The target is the phosphocarrier protein HPr.

Target sequence: MGVGSVERAITVAATAGLHARPAAEFVRLASAHPGAVEVRAEGRPPVDGASILGLMTLDVDRGETIVVAVDGPEAEALLDRLEAILDPG

Starting binder sequence: SRKEEAEKAFIAFLEFVLEIVSLIRSSSSSSSSTIRTIEKSLDAILFEAAEWFLTEMEKLADEE

Modelled complex:
């Protein structure tokens, strides 16, 4: 039941961007989620948020904005946690 | 620090695998389904490395 997904635009403020530790933490949360997590960046194909290879391949640097789409229960809460990883400040 | 060494090791491994992926993707001789199968295996390997790394960071944080 993936109807009614929630999306959020997140500007990546973490110094490493969406690489290394932020990417590992992101994937841990996305992989544990019972629904789909999708990540999109302008000009690039969307990737599975539970795929660390996918996230690294997006090559998102600090200062770029991505859109994260979450299906399933507690999507807003997951988005809050994912945003905290990407903007830990 | 030990945290920095664990992170450096994780980053070096990520970069190594990404180079492999780049070479595979630039190959004109492989089908897209074959490439996706290989990438899925590499992704699983990277996931395990990421879990090792986060677990190491948690252990080291607990020791402080």
């Amino acid at each position: 039941m993936g109807v009614g997904s929630v999306e959020r635009a997140i500007t990546v403020a973490a110094t490493a961007g969406l690489h290394a530790r932020p990417a590992a933490e992101f994937v841990r949360l996305a992989s544990a989620h019972p629904g789909a997590v999708e990540v999109r960046a302008e000009g690039r194909p969307p990737v599975d948020g539970a795929s660390i290879l996918g996230l690294m391949t997006l090559d998102v640097d600090r200062g770029e904005t991505i859109v994260v789409a979450v299906d399933g229960p507690e999507a807003e809460a997951l988005l809050d946690r994912l945003e905290a990883i990407l903007d830990p400040g | 620090s030990r945290k920095e060494e664990a992170e450096k090791a994780f980053i070096a491994f990520l970069e190594f695998v990404l180079e492999i992926v780049s070479l595979i993707r630039s190959s004109s001789s492989s089908s897209s389904s074959t490439i996706r199968t290989i990438e899925k295996s590499l992704d699983a390997i990277l996931f395990e490395a990421a879990e090792w790394f986060l677990t190491e960071m948690e252990k080291l944080a607990d020791e402080e």

All structures and binding outcomes here are computed predictions, not experimental measurements.

## Variant 1

Q: In the starting binder, our initial template, V21 rests against target L53, while D43 hydrogen-bonds to target S51 and the backbone of I52 and L53. Would you keep V21I+D43E or drop it?

A: Drop it; predicted binding suffers greatly. I21 keeps its contact and binder L18 reaches target L53, but E43 loses its hold on that residue. Glutamate may be too long for this site.

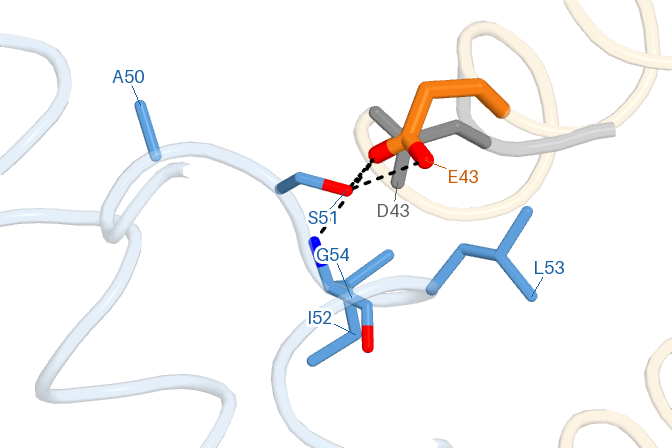
D43E beside target S51, I52 and L53, with the old side chain gray, the new one orange and target residues blue. Throughout, dashed lines are the polar contacts of just the one model drawn; only those that persist from model to model count as bonds in the text.

## Variant 2

Q: Binder R25 hydrogen-bonds to target T57, and D43 to target S51–L53. Binder F53 lies against target R21, and E58 forms a salt bridge with target R28. How's binding affected by R25E+D43Q+F53Y+E58L?

A: Very negatively, in the prediction. No reliable bound arrangement emerges. Removing the charges at 43 and 58 may contribute.

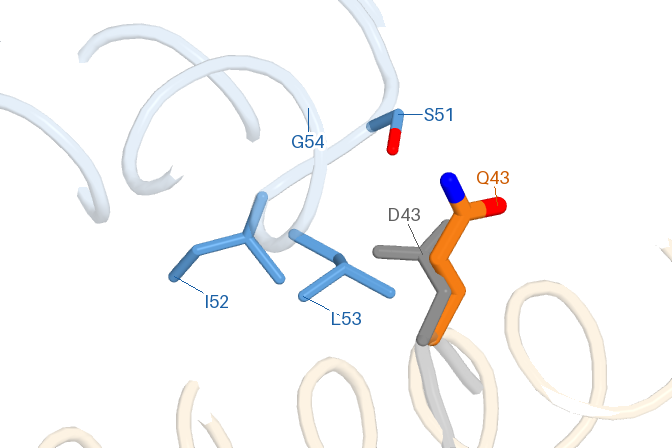
D43Q near target S51–G54, with the variant overlaid on the template's pose.

## Variant 3

Q: Binder L14 touches target A20, R25 bonds to target T57, and L54 covers target A24, E25 and R28. Is L14F+R25Y+L54D a gain, a loss or neutral for binding?

A: A large predicted loss, with the binder's placement uncertain. One plausible cause is that aspartate replaces a greasy contact with a negative charge near target E25.

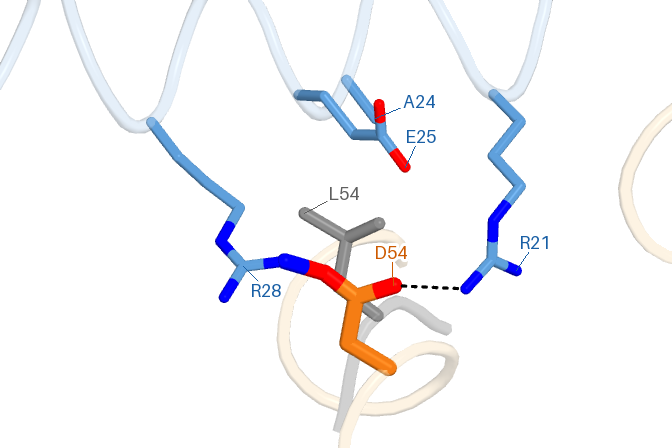
L54D with target R21, A24, E25 and R28.

## Variant 4

Q: Binder F47 sits against target V27 and S31, and E51 pairs with target R28. Would you keep F47L+E51L?

A: Drop it; modelled binding suffers. L47 only grazes the target, and binder L14 loses target A20. L51 touches target R28 but cannot pair with its charge, which likely costs something.

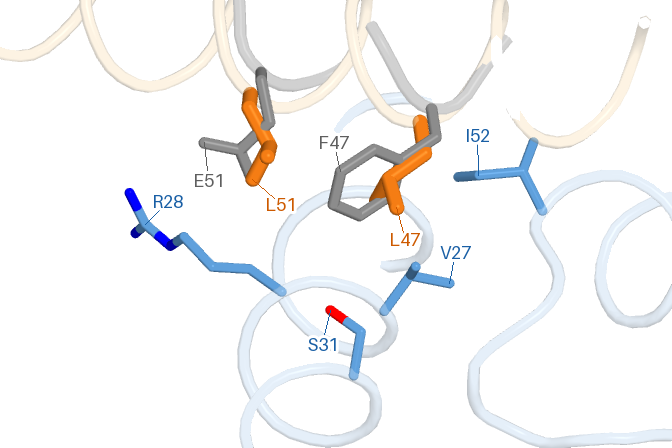
F47L+E51L with target V27, R28, S31 and I52.

## Variant 5

Q: Binder L46 contacts target I52 and L53, F47 meets target V27 and S31, and M57 leans on target R21. What does L46I+F47Y+M57Q do to binding?

A: Predicted binding falls sharply. I46 and Y47 keep the same partners, and Q57 hydrogen-bonds to target R21, so the contacts offer no clear explanation.

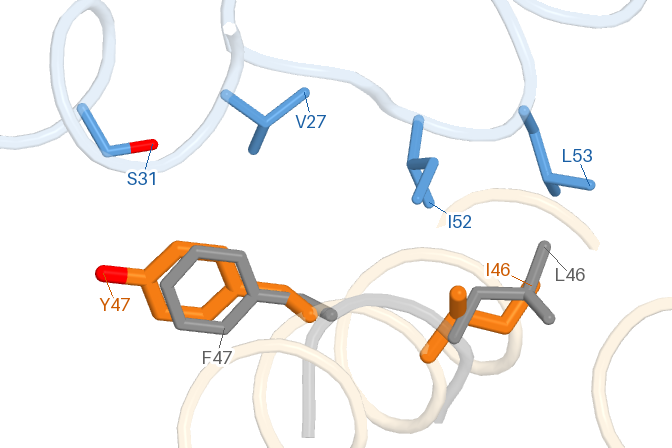
F47Y+L46I with target V27, S31, I52 and L53.

## Variant 6

Q: Binder M57 lies along target R21, while V17 and D62 make no lasting contact. Label V17I+M57L+D62A as gain, loss or neutral.

A: A predicted gain, and this becomes the template. L57 still meets target R21, and I17 and A62 stay off the interface. The contacts don't explain the gain, though leucine and alanine both suit helices and might steady the binder.

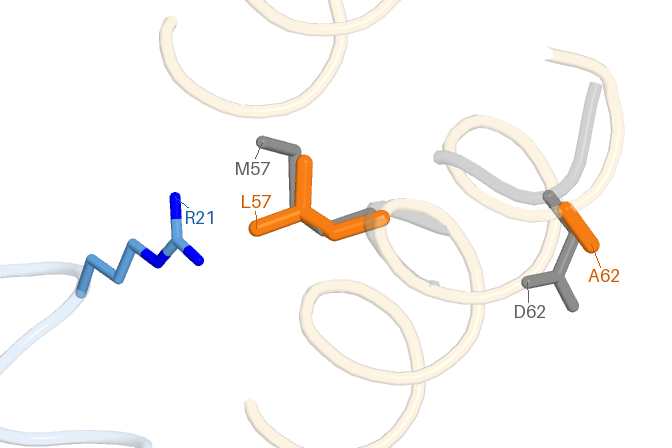
M57L+D62A, shown with target R21.

## Variant 7

Q: Binder F47 touches target V27 and S31, E48 has no regular partner, and E51 pairs with target R28. Keep or drop F47R+E48K+E51M?

A: Drop it; computed binding suffers. R47 retains only target V27, K48 stays free, and M51 merely rests on target R28. As in variant 4, the lost salt bridge is a suspect.

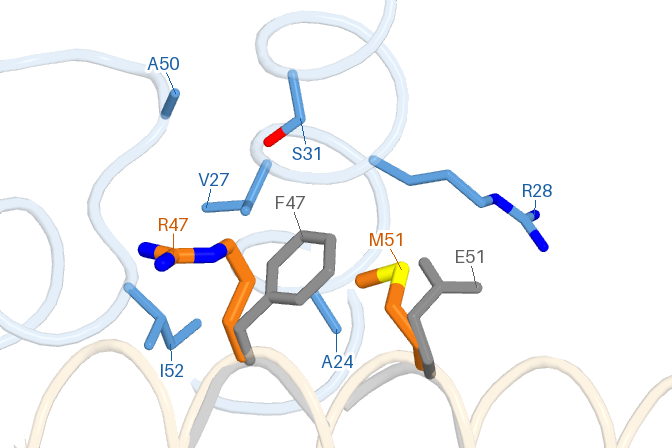
F47R+E51M with target V27, R28 and S31.

## Variant 8

Q: Binder D43 hydrogen-bonds to target S51–L53, and F53 contacts target R21. How's binding affected by D43E+F53Y?

A: Very negatively, the model predicts. Both new residues keep the old contacts, leaving the cause unclear. The overlap with variant 1 hints that aspartate's shorter reach fits better at 43.

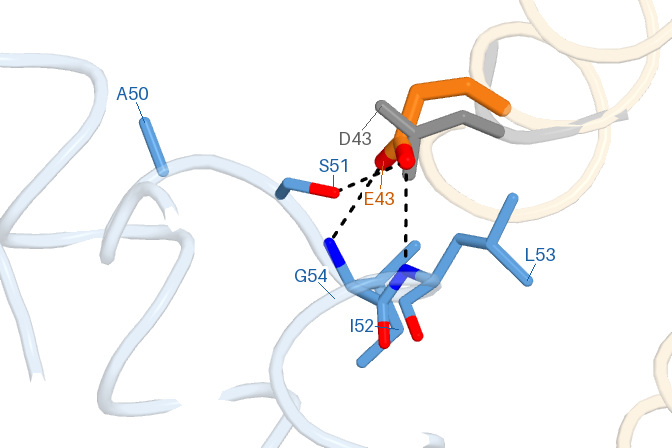
D43E with target A50–G54.

## Variant 9

Q: Binder L18 meets target M56, and R25 now just brushes target T57. Binder L54 covers target A24, E25 and R28, and L57 touches target R21. Is L18W+R25T+L54Q+L57Q a gain, a loss or neutral?

A: A large predicted loss, without a dependable bound structure. Tryptophan may crowd the interface, and the glutamines may weaken its hydrophobic packing.

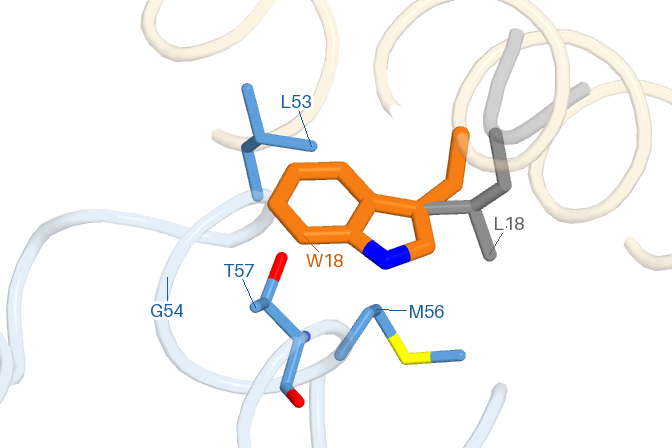
L18W near target L53, M56 and T57, with the variant overlaid on the template's pose.

## Variant 10

Q: Binder S32 and W52 lack steady target partners, F53 touches target R21, and E58 pairs with target R28. Would you keep S32P+W52S+F53Y+E58R?

A: Drop it; predicted binding suffers badly, and no convincing complex forms. R58 would face a like charge in target R28, while adding proline and removing tryptophan could unsettle the binder's fold.

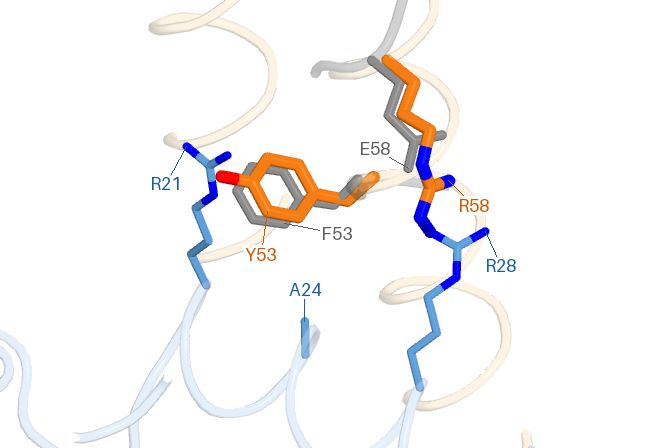
F53Y+E58R with target R21, A24 and R28.

## Variant 11

Q: Binder E15 and F16 make no consistent contact, D43 bonds to target S51–L53, and F53 lies against target R21. How does binding respond to E15S+F16E+D43E+F53Y?

A: The prediction is strongly negative, and the binder's position is unresolved. D43E again accompanies a loss, though a charge replacing F16 might also disturb the fold.

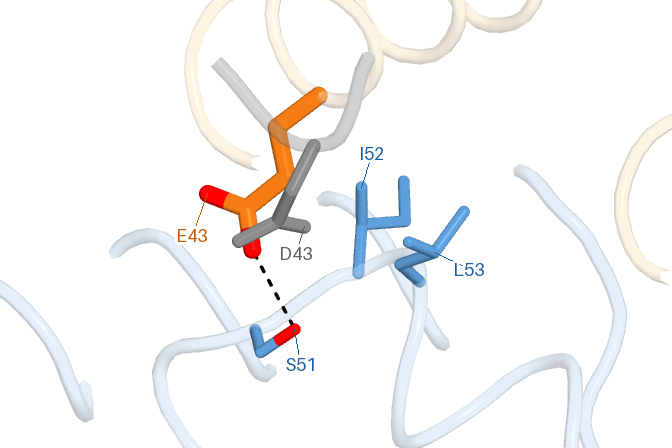
D43E with target S51, I52 and L53.

## Variant 12

Q: Binder L14 touches target A20, E51 pairs with target R28, and L57 rests on target R21. Gain, loss or neutral for L14F+E51K+L57T?

A: A large computed loss. F14 shifts to target M56, T57 hydrogen-bonds to target R21, and K51 has no stable partner. Binder L54 gains target R21, but binder F10, L18 and E39 lose contacts. Repulsion from target R28 and extra bulk at 14 may displace the helices.

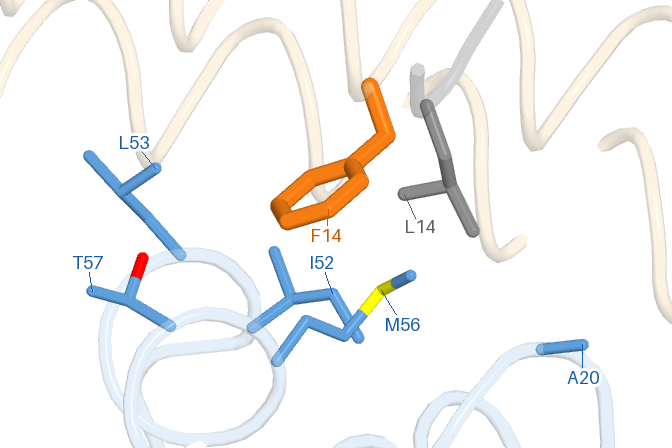
L14F with target A20, I52, L53 and M56.

## Variant 13

Q: Binder I11 touches target A20, F47 meets target V27 and S31, F53 meets target R21, and A61 has no steady partner. Keep or drop I11L+F47R+F53Y+A61E?

A: Keep it as the new template; predicted binding improves. L11 holds target A20, R47 keeps target V27, Y53 spreads over target A20, R21 and A24, and E61 forms a salt bridge with target R21. Binder F10 and E39 lose contacts.

The new charge pair and broader packing may help. F47R and F53Y also appeared in weaker variants, so their earlier companions may have caused those losses.

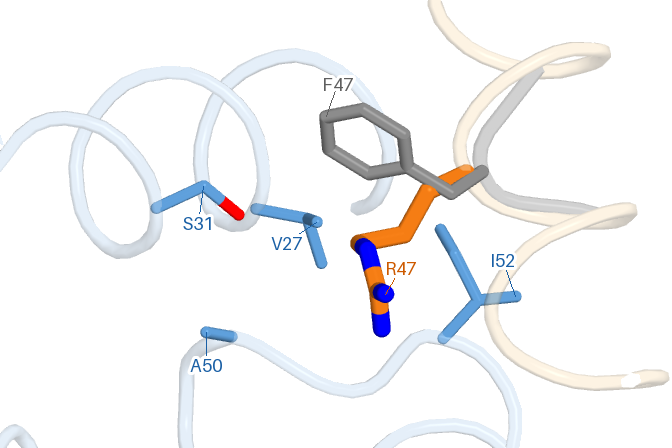
F47R with target V27, S31, A50 and I52.

## Variant 14

Q: Binder L11 contacts target A20, and R47 contacts target V27. How's binding affected by L11V+R47K?

A: It isn't, really, in the prediction, so the template stays. V11 only skims target A20, while K47 keeps target V27 and hydrogen-bonds to target S31 and the A50 backbone. The changes may offset each other, or both may matter little.

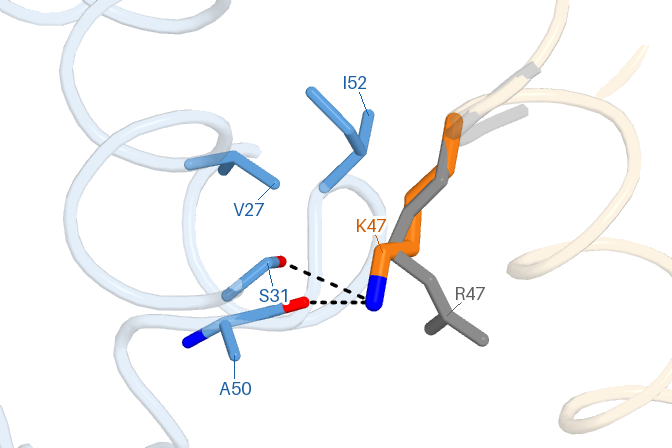
R47K with target V27, S31 and A50.

## Variant 15

Q: Binder L11 touches target A20, L54 covers target A24, E25 and R28, and T55 grazes target R28. Label L11K+L54M+T55V as gain, loss or neutral.

A: A large predicted loss. K11 and V55 keep similar contacts, but M54 loses target R28. Leucine's branched shape may fit better there, and lysine may be unwelcome near target R21.

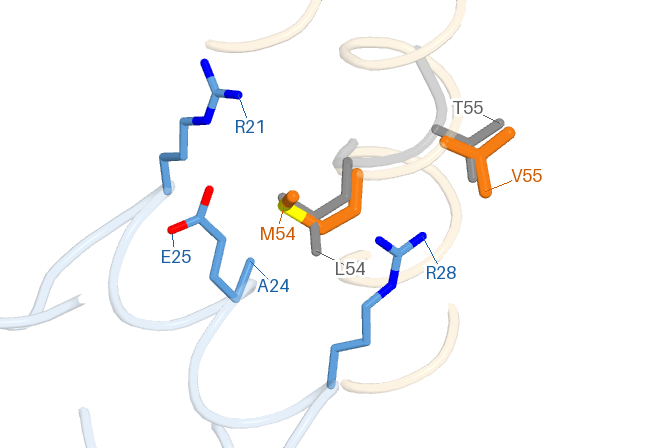
L54M+T55V with target A24, E25 and R28.

## Variant 16

Q: Binder F10 now only brushes target A20, while L46 rests against target I52 and L53. Would you keep F10Y+L46G?

A: Keep it as the template; modelled binding improves. Y10 lightly touches target A20, A24 and I52, and G46 grazes target I52. Binder L14 gains target I52, E15 gains target M56, and I17 gains target L53, while binder L11 and V21 lose contacts. Removing the side chain at 46 may let the first helix settle against this hydrophobic patch, though F10Y could contribute.

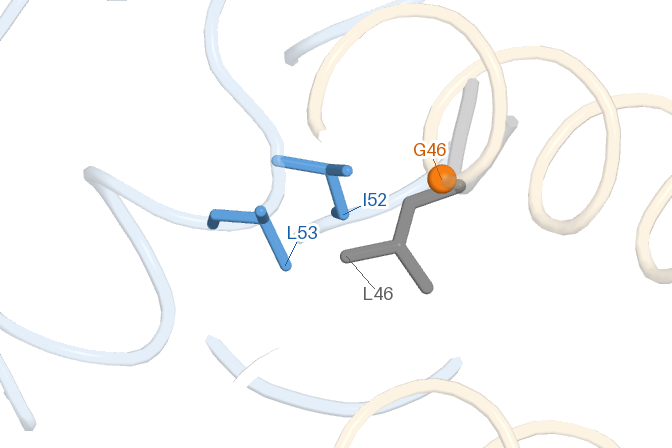
L46G with target I52 and L53.

## What the predictions favor

Variant 16 is the best design, with a confidently modelled interface and far better predicted binding than the start. It carries F10Y+I11L+V17I+L46G+F47R+F53Y+M57L+A61E+D62A.

Final binder sequence: SRKEEAEKAYLAFLEFILEIVSLIRSSSSSSSSTIRTIEKSLDAIGREAAEWYLTELEKLEAEE

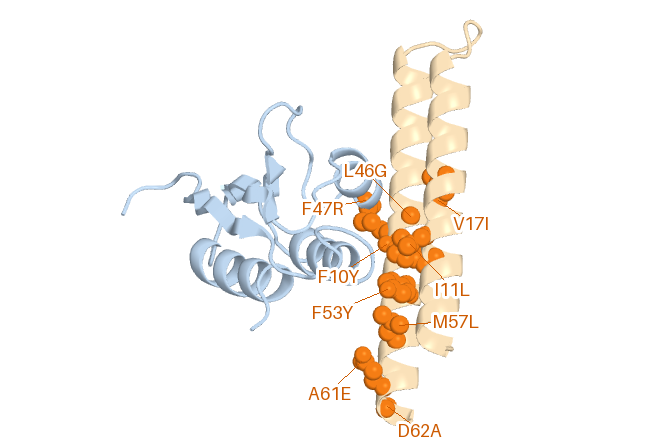
The final complex, with the target pale blue, the binder pale orange and side chains that differ from the start as orange spheres.

Substitutions always come in groups, so individual preferences are inferences. The predictions favor aspartate at binder 43, where its short, charged side chain accepts hydrogen bonds from target S51 and the adjoining backbone. They also favor glutamates at binder 51 and 58 facing target R28, and at 61 facing target R21.

Around these polar anchors, binder L14, I17 and L18 cover the hydrophobic patch of target I52, L53 and M56, with glycine at 46 apparently leaving room. Binder A50, Y53, L54 and L57 line the target's A20–R28 stretch. Binder 47 accommodates arginine or lysine beside target V27.

The predictions argue against lengthening D43, removing or reversing the charges facing target R28, putting large aromatics at 14 or 18, replacing L54, or making 57 polar. Added hydrogen bonds alone are no guarantee of better predicted binding.